A small alanine sits at the heart of this site on an acyl carrier protein from Pseudonocardiaceae, where both chains of the starting antibody Fv close around it. Nearby lie prolines, acidic side chains and exposed backbone. Every structure and binding effect described here is computed rather than measured, so any of them may be mistaken.

Target sequence: MTDETLTSWLLRTVSSYLDVPEAGIDPAVRLQALGLDSAHAMALCVDIEERWGVLVDPALVWDHPTINAIRKYLEGQLAAT

Starting design: VH: QVQLQESGPGLVKPSETLSLTCTVSGFSISDYLWHWVRQAPGKGLEWLGVILDNYFEYYNTPFTSRLTISVDTSKNQFSLKLSSVTAADTAVYYCARSSNGAFDHWGQGTLVTVSS VL: EIVLTQSPDFQSVTPKEKVTITCRASQSVRNYLHWYQQKPDQSPKLLIKHASTLESGIPSRFSGSGSGTDFTLTINSLEAEDAATYYCQQSKDEPFTFGQGTKLEIK

Structure prediction before any mutation:
Amino acid sequence: MTDETLTSWLLRTVSSYLDVPEAGIDPAVRLQALGLDSAHAMALCVDIEERWGVLVDPALVWDHPTINAIRKYLEGQLAAT
Amino acid sequence: QVQLQESGPGLVKPSETLSLTCTVSGFSISDYLWHWVRQAPGKGLEWLGVILDNYFEYYNTPFTSRLTISVDTSKNQFSLKLSSVTAADTAVYYCARSSNGAFDHWGQGTLVTVSS
Amino acid sequence: EIVLTQSPDFQSVTPKEKVTITCRASQSVRNYLHWYQQKPDQSPKLLIKHASTLESGIPSRFSGSGSGTDFTLTINSLEAEDAATYYCQQSKDEPFTFGQGTKLEIK
Repeated sequence: MTDETLTSWLLRTVSSYLDVPEAGIDPAVRLQALGLDSAHAMALCVDIEERWGVLVDPALVWDHPTINAIRKYLEGQLAAT
Repeated sequence: QVQLQESGPGLVKPSETLSLTCTVSGFSISDYLWHWVRQAPGKGLEWLGVILDNYFEYYNTPFTSRLTISVDTSKNQFSLKLSSVTAADTAVYYCARSSNGAFDHWGQGTLVTVSS
Repeated sequence: EIVLTQSPDFQSVTPKEKVTITCRASQSVRNYLHWYQQKPDQSPKLLIKHASTLESGIPSRFSGSGSGTDFTLTINSLEAEDAATYYCQQSKDEPFTFGQGTKLEIK
């Protein structure tokens, strides 16, 4: 847990949703272009709250459409607490 | 535009370590997945492994004990070290960038010969 | 690991003819199958990504089709510069793997 970064966790989590390898998930590419759908986006919000303790709006993936953008957003939220 | 350039010694002695560097221009190395691929003379392409900054790395199974891929963000470079080389490691080595699993940018390749 | 088998290994073809190269995967790769062209002493060049999407700058005589386990690269009206070796590659699972290659020569 403590040695898994936000980026590493996001890669592994999206890999599980999409059934694609982490090596096929570009952190700079829009998640919708990788095949992430609305059910995955909602599951991601639940999983983020469970793992990182951050409550996120269901619009997260629309407002922050890449793994890089989500990481930056969550880093800001975590630093504020 | 993105450019990749391999560099390193063209000749390596058996049992020593093969060391190559890929210099990336046009993009930050931290934003993308970077790969090493090799091709023995007259043979097909073999994927060696991938790195994403300090967050993720994966090595093809035959190489897990011998291969290290690393990133130097200050130089915008990533590198390959392959230990305990034999003649079977003689190949042209390519660095490459992937986008959604497809290799859309390649270096020119560098031949490394393992010989006494 | 997913094995990709190309057919044929080698083909000698006449300019202006249609050429078909196949790639068969040992298990489903869905659409995570990509095609490359490699000329002698050059690095590979991406032609088709995700089974059927033509890479920017690639001539429209190249096309790709298929999904799951069976894939085809088609060259309509072959040109002399198309003499090369062609590889398929999958990105469905780690490790990424390549087919053994198909060499095309011009008669």

Numbering runs sequentially along each chain, and antibody residues are marked VH or VL. Each round mutates the baseline, the best design so far, and its mutations carry forward only if they improve on it.

## Round 1: VH L52R and VL K92N

VH L52 rests against target P27, while VL K92 forms a salt bridge with target D19 and hydrogen-bonds to its backbone. With arginine and asparagine in their places, the modelled interface deteriorates sharply. No reliable pose emerges, so there are no new contacts to read. Putting a charge against proline and removing one beside aspartate could both be costly.

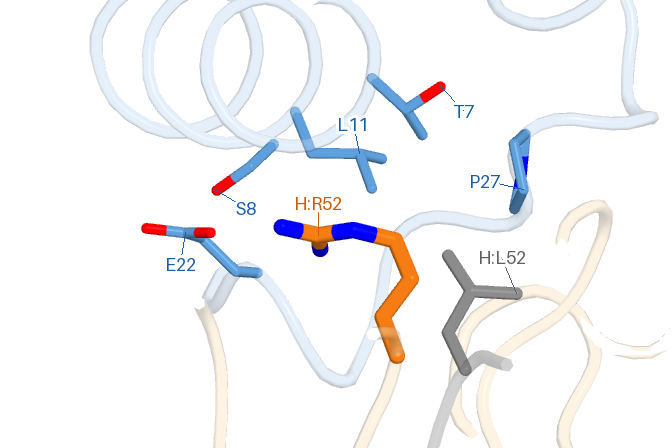
VH L52R, with the old side chain in gray, the new one in orange and target residues including L11, E22 and P27 in blue. The close-ups each come from a single predicted structure, whose polar contacts are dashed; the text counts only contacts that most of the models share.

## Round 2: VH L33W, VH F103L and VL E94N

VH L33 touches the central alanine, target A23, and VH F103 has no consistent target contact. VL E94 lies against target P21 and A23, hydrogen-bonding to the alanine's backbone. These mutations are expected to help a great deal, and all three enter the baseline.

VH W33 spans target L11, E22 and A23 and hydrogen-bonds to the backbone of I25. VL N94 keeps only target P21, and VH V50 takes over from VH F56 against target A23. Tryptophan plausibly suits this spot because it pairs a broad packing surface with a ring NH that can donate to a backbone carbonyl. Removing a negative charge near an acidic target may also contribute, and the effects cannot be separated.

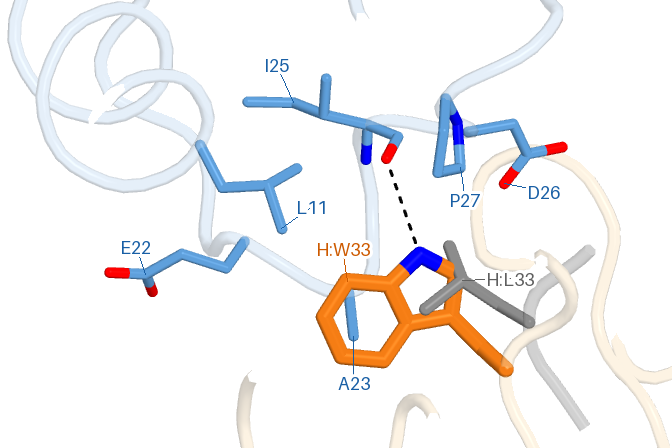
VH L33W among target L11, E22, A23 and I25.

## Round 3: VH V50W, VH Y55N and VL F96L

VH V50 and VL F96 both contact target A23. VH Y55 leans on target T7, and its backbone hydrogen-bonds to target S8. Here the modelled interface deteriorates badly.

Neither VH W50 nor VL L96 holds a steady contact, and VH N55 shifts to target T5. Contacts appear at target T7, A28 and N68 as others vanish at L18, V20 and E22. The gains apparently cannot repay these losses and the thinner packing around the alanine.

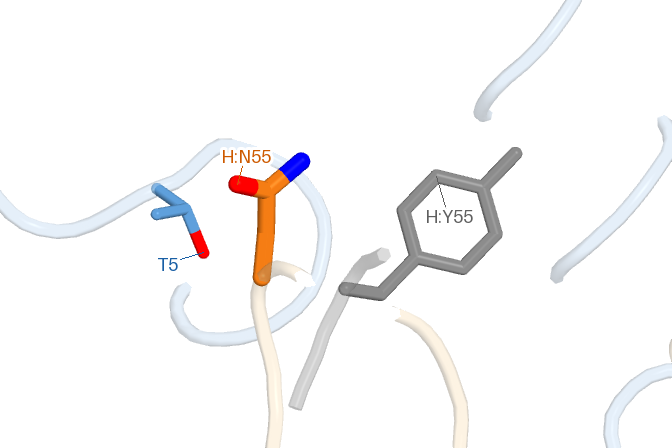
VH Y55N beside target T5, with the old binder laid onto the new pose.

## Round 4: VL R30F and VL K92Y

VL R30 hydrogen-bonds to the backbone of target L18 and D19, and VL K92 engages both the backbone and the charge of D19. Making both aromatic is expected to hurt severely. The variant has no dependable pose, perhaps because neutral rings substitute poorly for flexible, positive hydrogen-bond donors beside an aspartate.

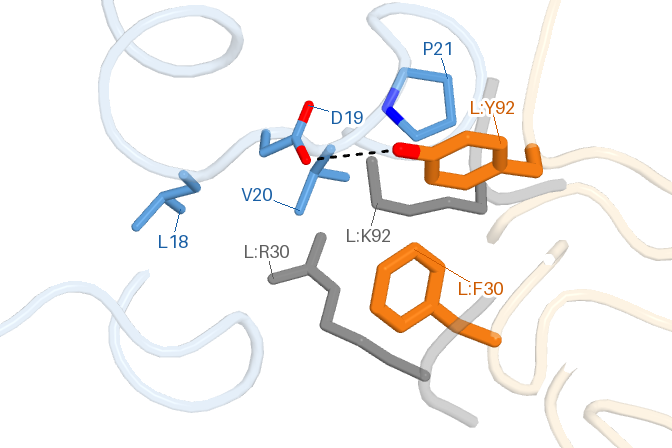
VL R30F and VL K92Y near target L18, D19, V20 and P21.

## Round 5: VH L52V and VH N54S

Both mutations shorten side chains in CDR-H2, where VH L52 meets target P27 and VH N54 has no stable partner. The modelled interface improves, and the pair is kept.

VH V52 only grazes target T7 and P27, and VH S54 remains unengaged. The gains lie elsewhere: the VH S30 backbone bonds to target N68, VH D31 meets target A28, and VH G101 makes a backbone-to-backbone hydrogen bond with target A23. Some contacts with target L18, E22 and A23 drop away. Smaller side chains may let the neighbouring loops settle more favourably.

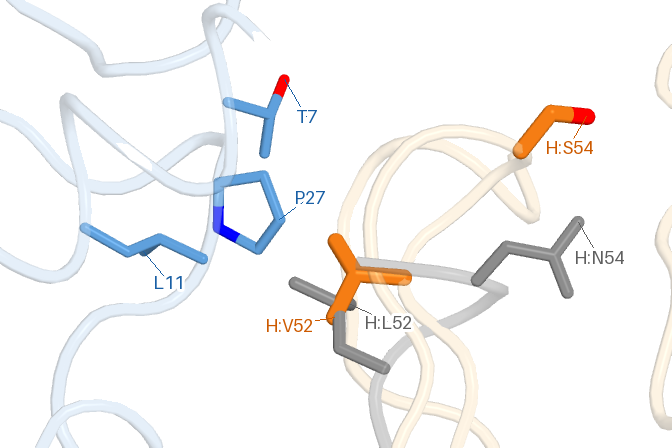
VH L52V and VH N54S with target T7, L11 and P27.

## Round 6: VH S99H and VL Y32L

VH S99 hydrogen-bonds to target D26, and VL Y32 now lies against target P21. Replacing them is expected to hurt greatly, and no convincing pose results. Histidine may be too bulky for the serine's place, while leucine lacks the flat aromatic face that often suits proline.

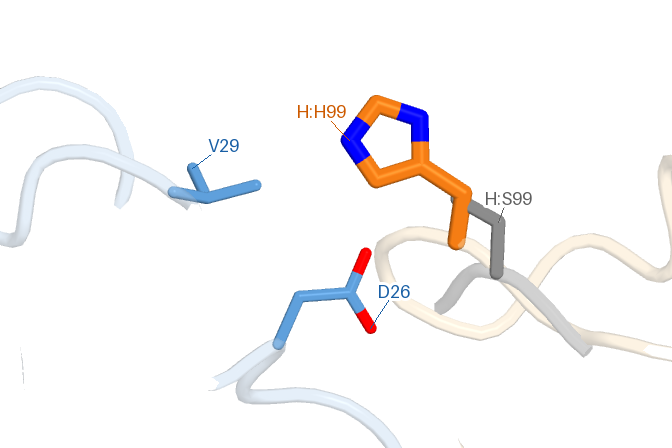
VH S99H beside target D26 and V29.

## Round 7: VH Y55L and VH N100L

VH Y55 contacts target T7 and R71, with a backbone hydrogen bond to T5. VH N100 touches target G24 and bonds through its own backbone to D26. With leucine at both positions, the modelled interface deteriorates.

VH L55 touches only target T5. VH L100 keeps the backbone bond but trades target G24 for packing against D26, which VH Y32 also meets. Lost reach at the first position and a greasy group beside a carboxylate at the second are plausible costs.

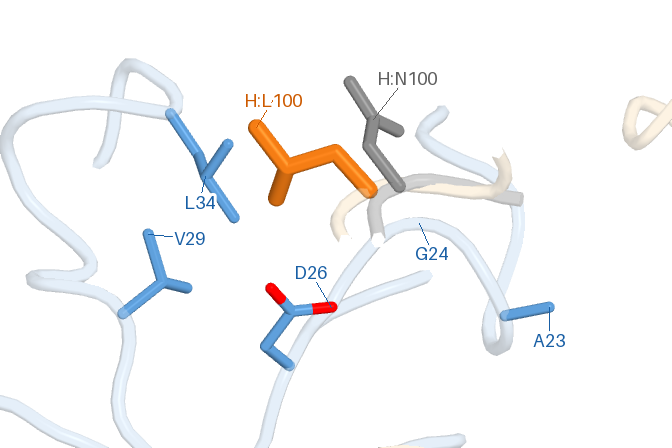
VH N100L near target G24, D26 and V29.

## Round 8: VH W33G and VH N100D

VH W33 covers target L11, E22 and A23 and bonds to I25, while VH N100 sits at target G24 and D26. The modelled interface deteriorates steeply, leaving no trustworthy pose. Glycine removes the whole ring system, and aspartate may be repelled by target D26.

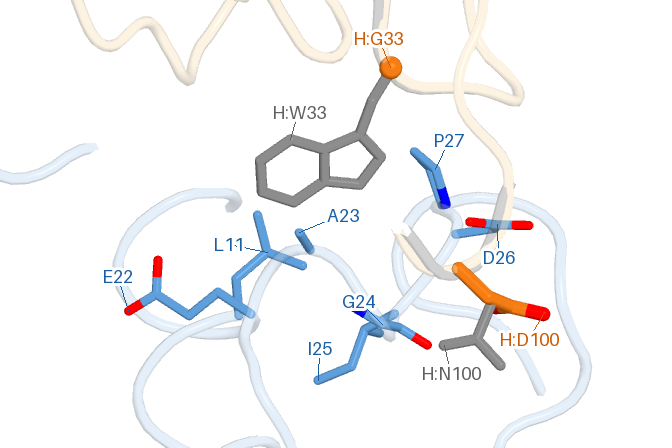
VH W33G and VH N100D laid onto the earlier design's pose, near target L11, A23, G24 and D26.

## Round 9: VH Y58F and VH N100H

VH Y58, which has no steady target contact, loses its hydroxyl, and histidine replaces VH N100 beside target G24 and D26. The combination is expected to hurt.

VH F58 still has no partner. VH H100 retains the backbone bond to target D26, adds a hydrogen bond to the G24 backbone and presses against D26 and V29. These richer contacts do not explain the decline.

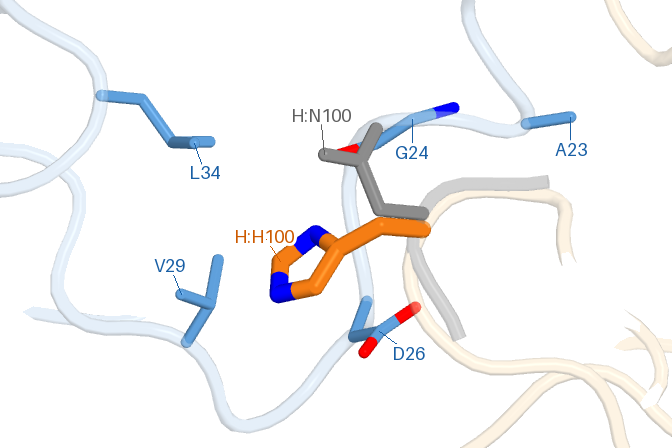
VH N100H with target G24, D26 and V29.

## Round 10: VH Y32N, VH W33T and VH Y55R

VH Y32 brushes target D26 and P27, VH W33 covers the patch around target A23, and VH Y55 meets target T5, T7 and R71. Exchanging these rings for polar side chains is expected to hurt substantially. The complex cannot be placed with confidence. Lost packing is a likely cause, and the new arginine may also repel target R71.

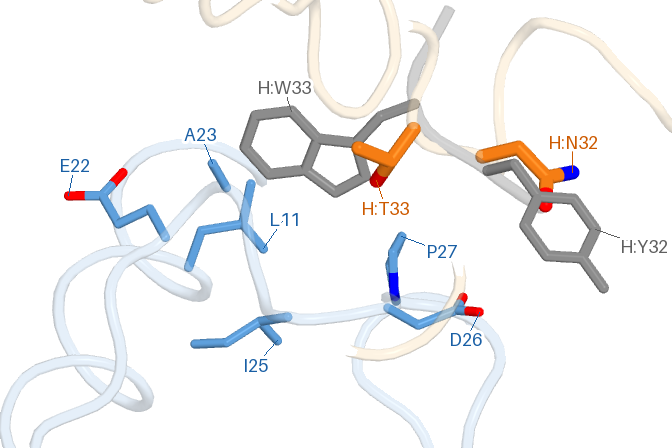
VH W33T and VH Y32N near target L11, A23, D26 and P27.

## Round 11: VH S30K and VL Y32Q

The VH S30 backbone bonds to target N68, and VL Y32 rests on target P21. After these mutations the modelled interface deteriorates markedly, with no settled pose. As in round 6, the ring against the proline is gone, though a long lysine might also disturb the fit of CDR-H1.

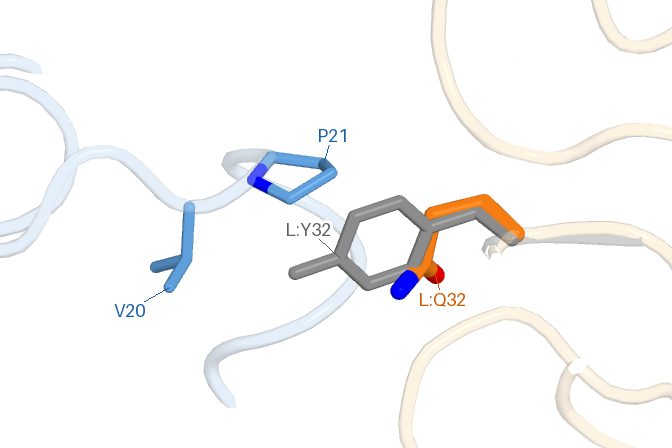
VL Y32Q laid onto the earlier design's pose, beside target V20 and P21.

## Round 12: VH W33Q and VH F56S

Glutamine replaces VH W33 over target L11, E22, A23 and I25, and serine replaces VH F56 against target S8. This is expected to hurt a great deal, and the pose is uncertain. Glutamine can still donate a hydrogen bond, but neither newcomer offers the broad surface on which the packing probably depends.

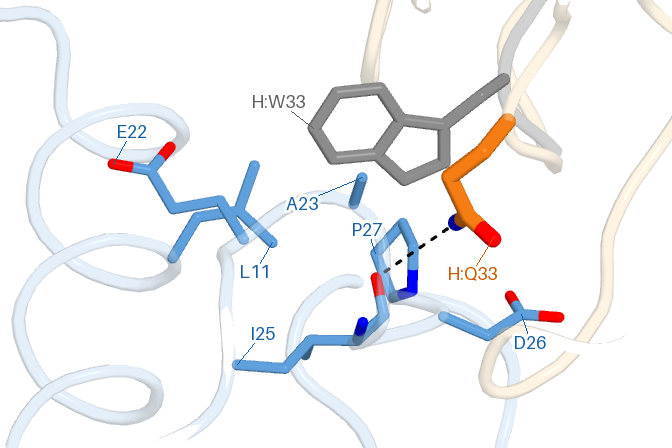
VH W33Q among target L11, E22, A23 and I25.

## Round 13: VH W33Q and VL K92R

The same mutation over target A23 now comes with arginine at VL K92, which by this stage only skims target P21. The modelled interface deteriorates drastically, again without a credible pose. Since the VL change preserves charge, losing tryptophan is the likelier cause.

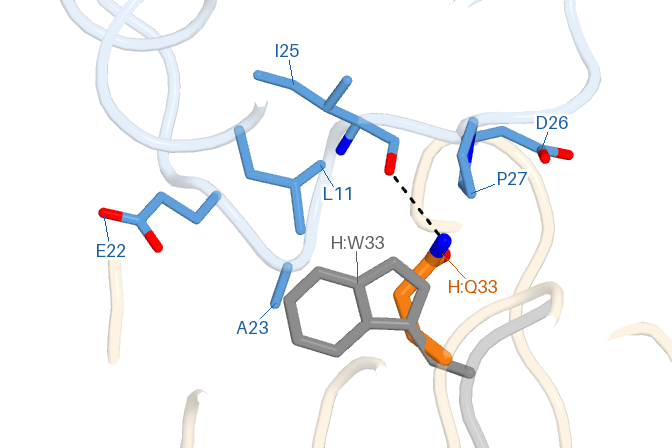
VH W33Q facing target L11, E22, A23 and I25.

## Round 14: VH F56Y and VL K92R

VH F56, against target S8, gains a hydroxyl, and VL K92, at the edge of target P21, becomes arginine. Together they are expected to help, and both join the baseline.

VH Y56 keeps target S8 and adds a hydrogen bond to E22, while VL R92 still only brushes target P21. A hydroxyl reaching a carboxylate is the most visible explanation, although arginine may contribute. Its presence here also strengthens the case against VH W33Q in round 13.

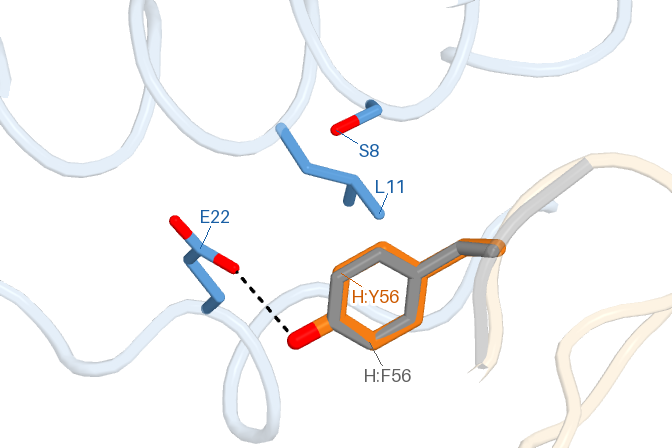
VH F56Y with target S8, L11 and E22.

## Round 15: VH Y55W and VL S91T

VH Y55 lies against target R71 and bonds through its backbone to T5, while VL S91 lightly touches target P21 and A23. Enlarging both leaves the modelled interface about the same, so the baseline stands.

VH W55 spreads over target T7, L11, P27, I67 and R71, but the T5 bond disappears and VH Y56 leaves target S8. VL T91 behaves much like the serine. The gains and losses may simply cancel.

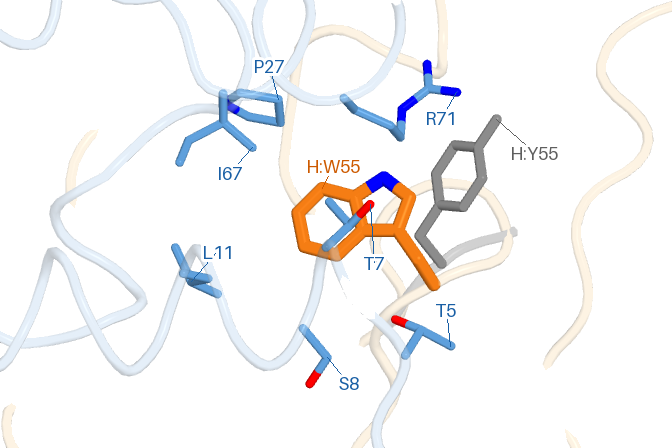
VH Y55W among target T7, L11, P27, I67 and R71.

## Round 16: VH S98T, VL R30K and VL S91T

VH S98 grazes target D26, and VL S91 grazes target P21 and A23. VL R30 holds target D19 by a salt bridge and a hydrogen bond to its backbone. These conservative mutations are expected to hurt heavily.

VL K30 keeps only the salt bridge, and both threonines remain marginal. VH D31 gains a bond to target N68, but VH V52 loses target P27 and VH N100 loses target G24. Arginine's forked tip may reach side chain and backbone together more easily than lysine can, and the threonines' extra methyl groups may nudge the loops.

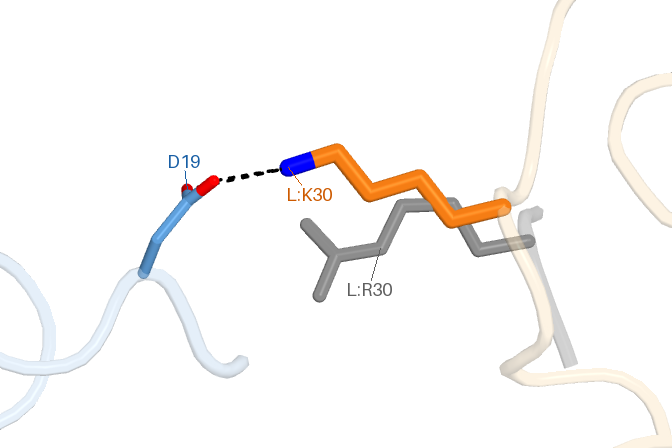
VL R30K beside target D19.

## Round 17: VH Y55F and VH Y56F

Two tyrosines lose their hydroxyls: VH Y55, at target T5 and R71, and VH Y56, at target S8 and E22. The modelled interface deteriorates.

VH F55 keeps its backbone bond to target T5 but leaves R71. VH F56 touches target S8 and L11 and cannot hydrogen-bond to E22. That fits the reading of round 14, though either hydroxyl could matter.

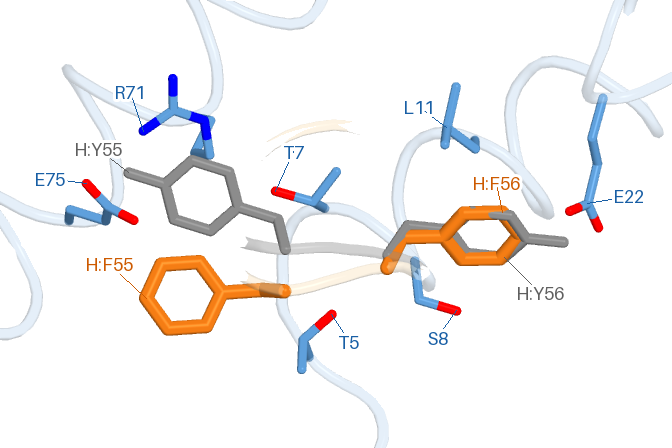
VH Y55F and VH Y56F with target T5, S8, L11, E22 and R71.

## Round 18: VH S30R, VL Y32L and VL F96R

The VH S30 backbone bonds to target N68, VL Y32 covers target P21, and VL F96 meets target A23. Changing all three is expected to hurt severely, and no reliable pose is found. Burying a charge against the alanine and taking the ring off the proline are both reasonable suspects.

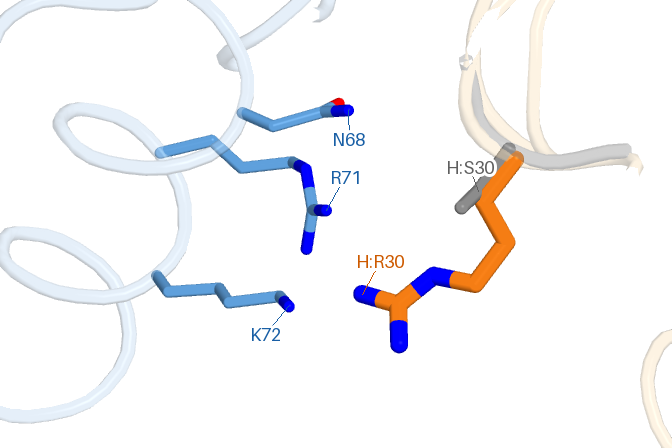
VH S30R laid onto the earlier design's pose, near target N68, R71 and K72.

## What this target wants

The best design comes from round 14. It carries VH L33W, L52V, N54S, F56Y and F103L, plus VL K92R and E94N. Its interface is confidently modelled and is predicted to be far better than the starting one.

Final design: VH: QVQLQESGPGLVKPSETLSLTCTVSGFSISDYWWHWVRQAPGKGLEWLGVIVDSYYEYYNTPFTSRLTISVDTSKNQFSLKLSSVTAADTAVYYCARSSNGALDHWGQGTLVTVSS VL: EIVLTQSPDFQSVTPKEKVTITCRASQSVRNYLHWYQQKPDQSPKLLIKHASTLESGIPSRFSGSGSGTDFTLTINSLEAEDAATYYCQQSRDNPFTFGQGTKLEIK

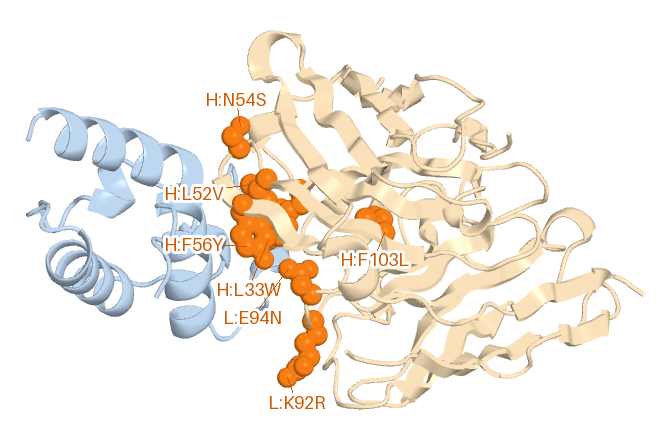
The whole final complex, with the target in pale blue, the binder in pale orange and side chains that differ from the start as orange spheres.

The predictions favor an aromatic core: tryptophan at VH 33 across target L11, E22 and A23, with its bond to the I25 backbone, phenylalanine at VL 96 against target A23, and tyrosine at VL 32 on target P21. Around it they favor hydrogen-bond donors for the acids, with VL R30 at target D19, VH Y56 at target E22 and VH S99 at target D26.

Compact residues appear to suit VH 52 and 54, as well as VH 30, 100 and 101, whose backbones bond to the target. VH 55 accommodates tyrosine or tryptophan, both of which reach target R71.

Because the mutations came in groups, these preferences are inferences. On that footing, the predictions argue against shrinking the core aromatics, placing charges against target A23 or P27, stripping positive residues from around target D19, and crowding target D26 with bulky or acidic side chains.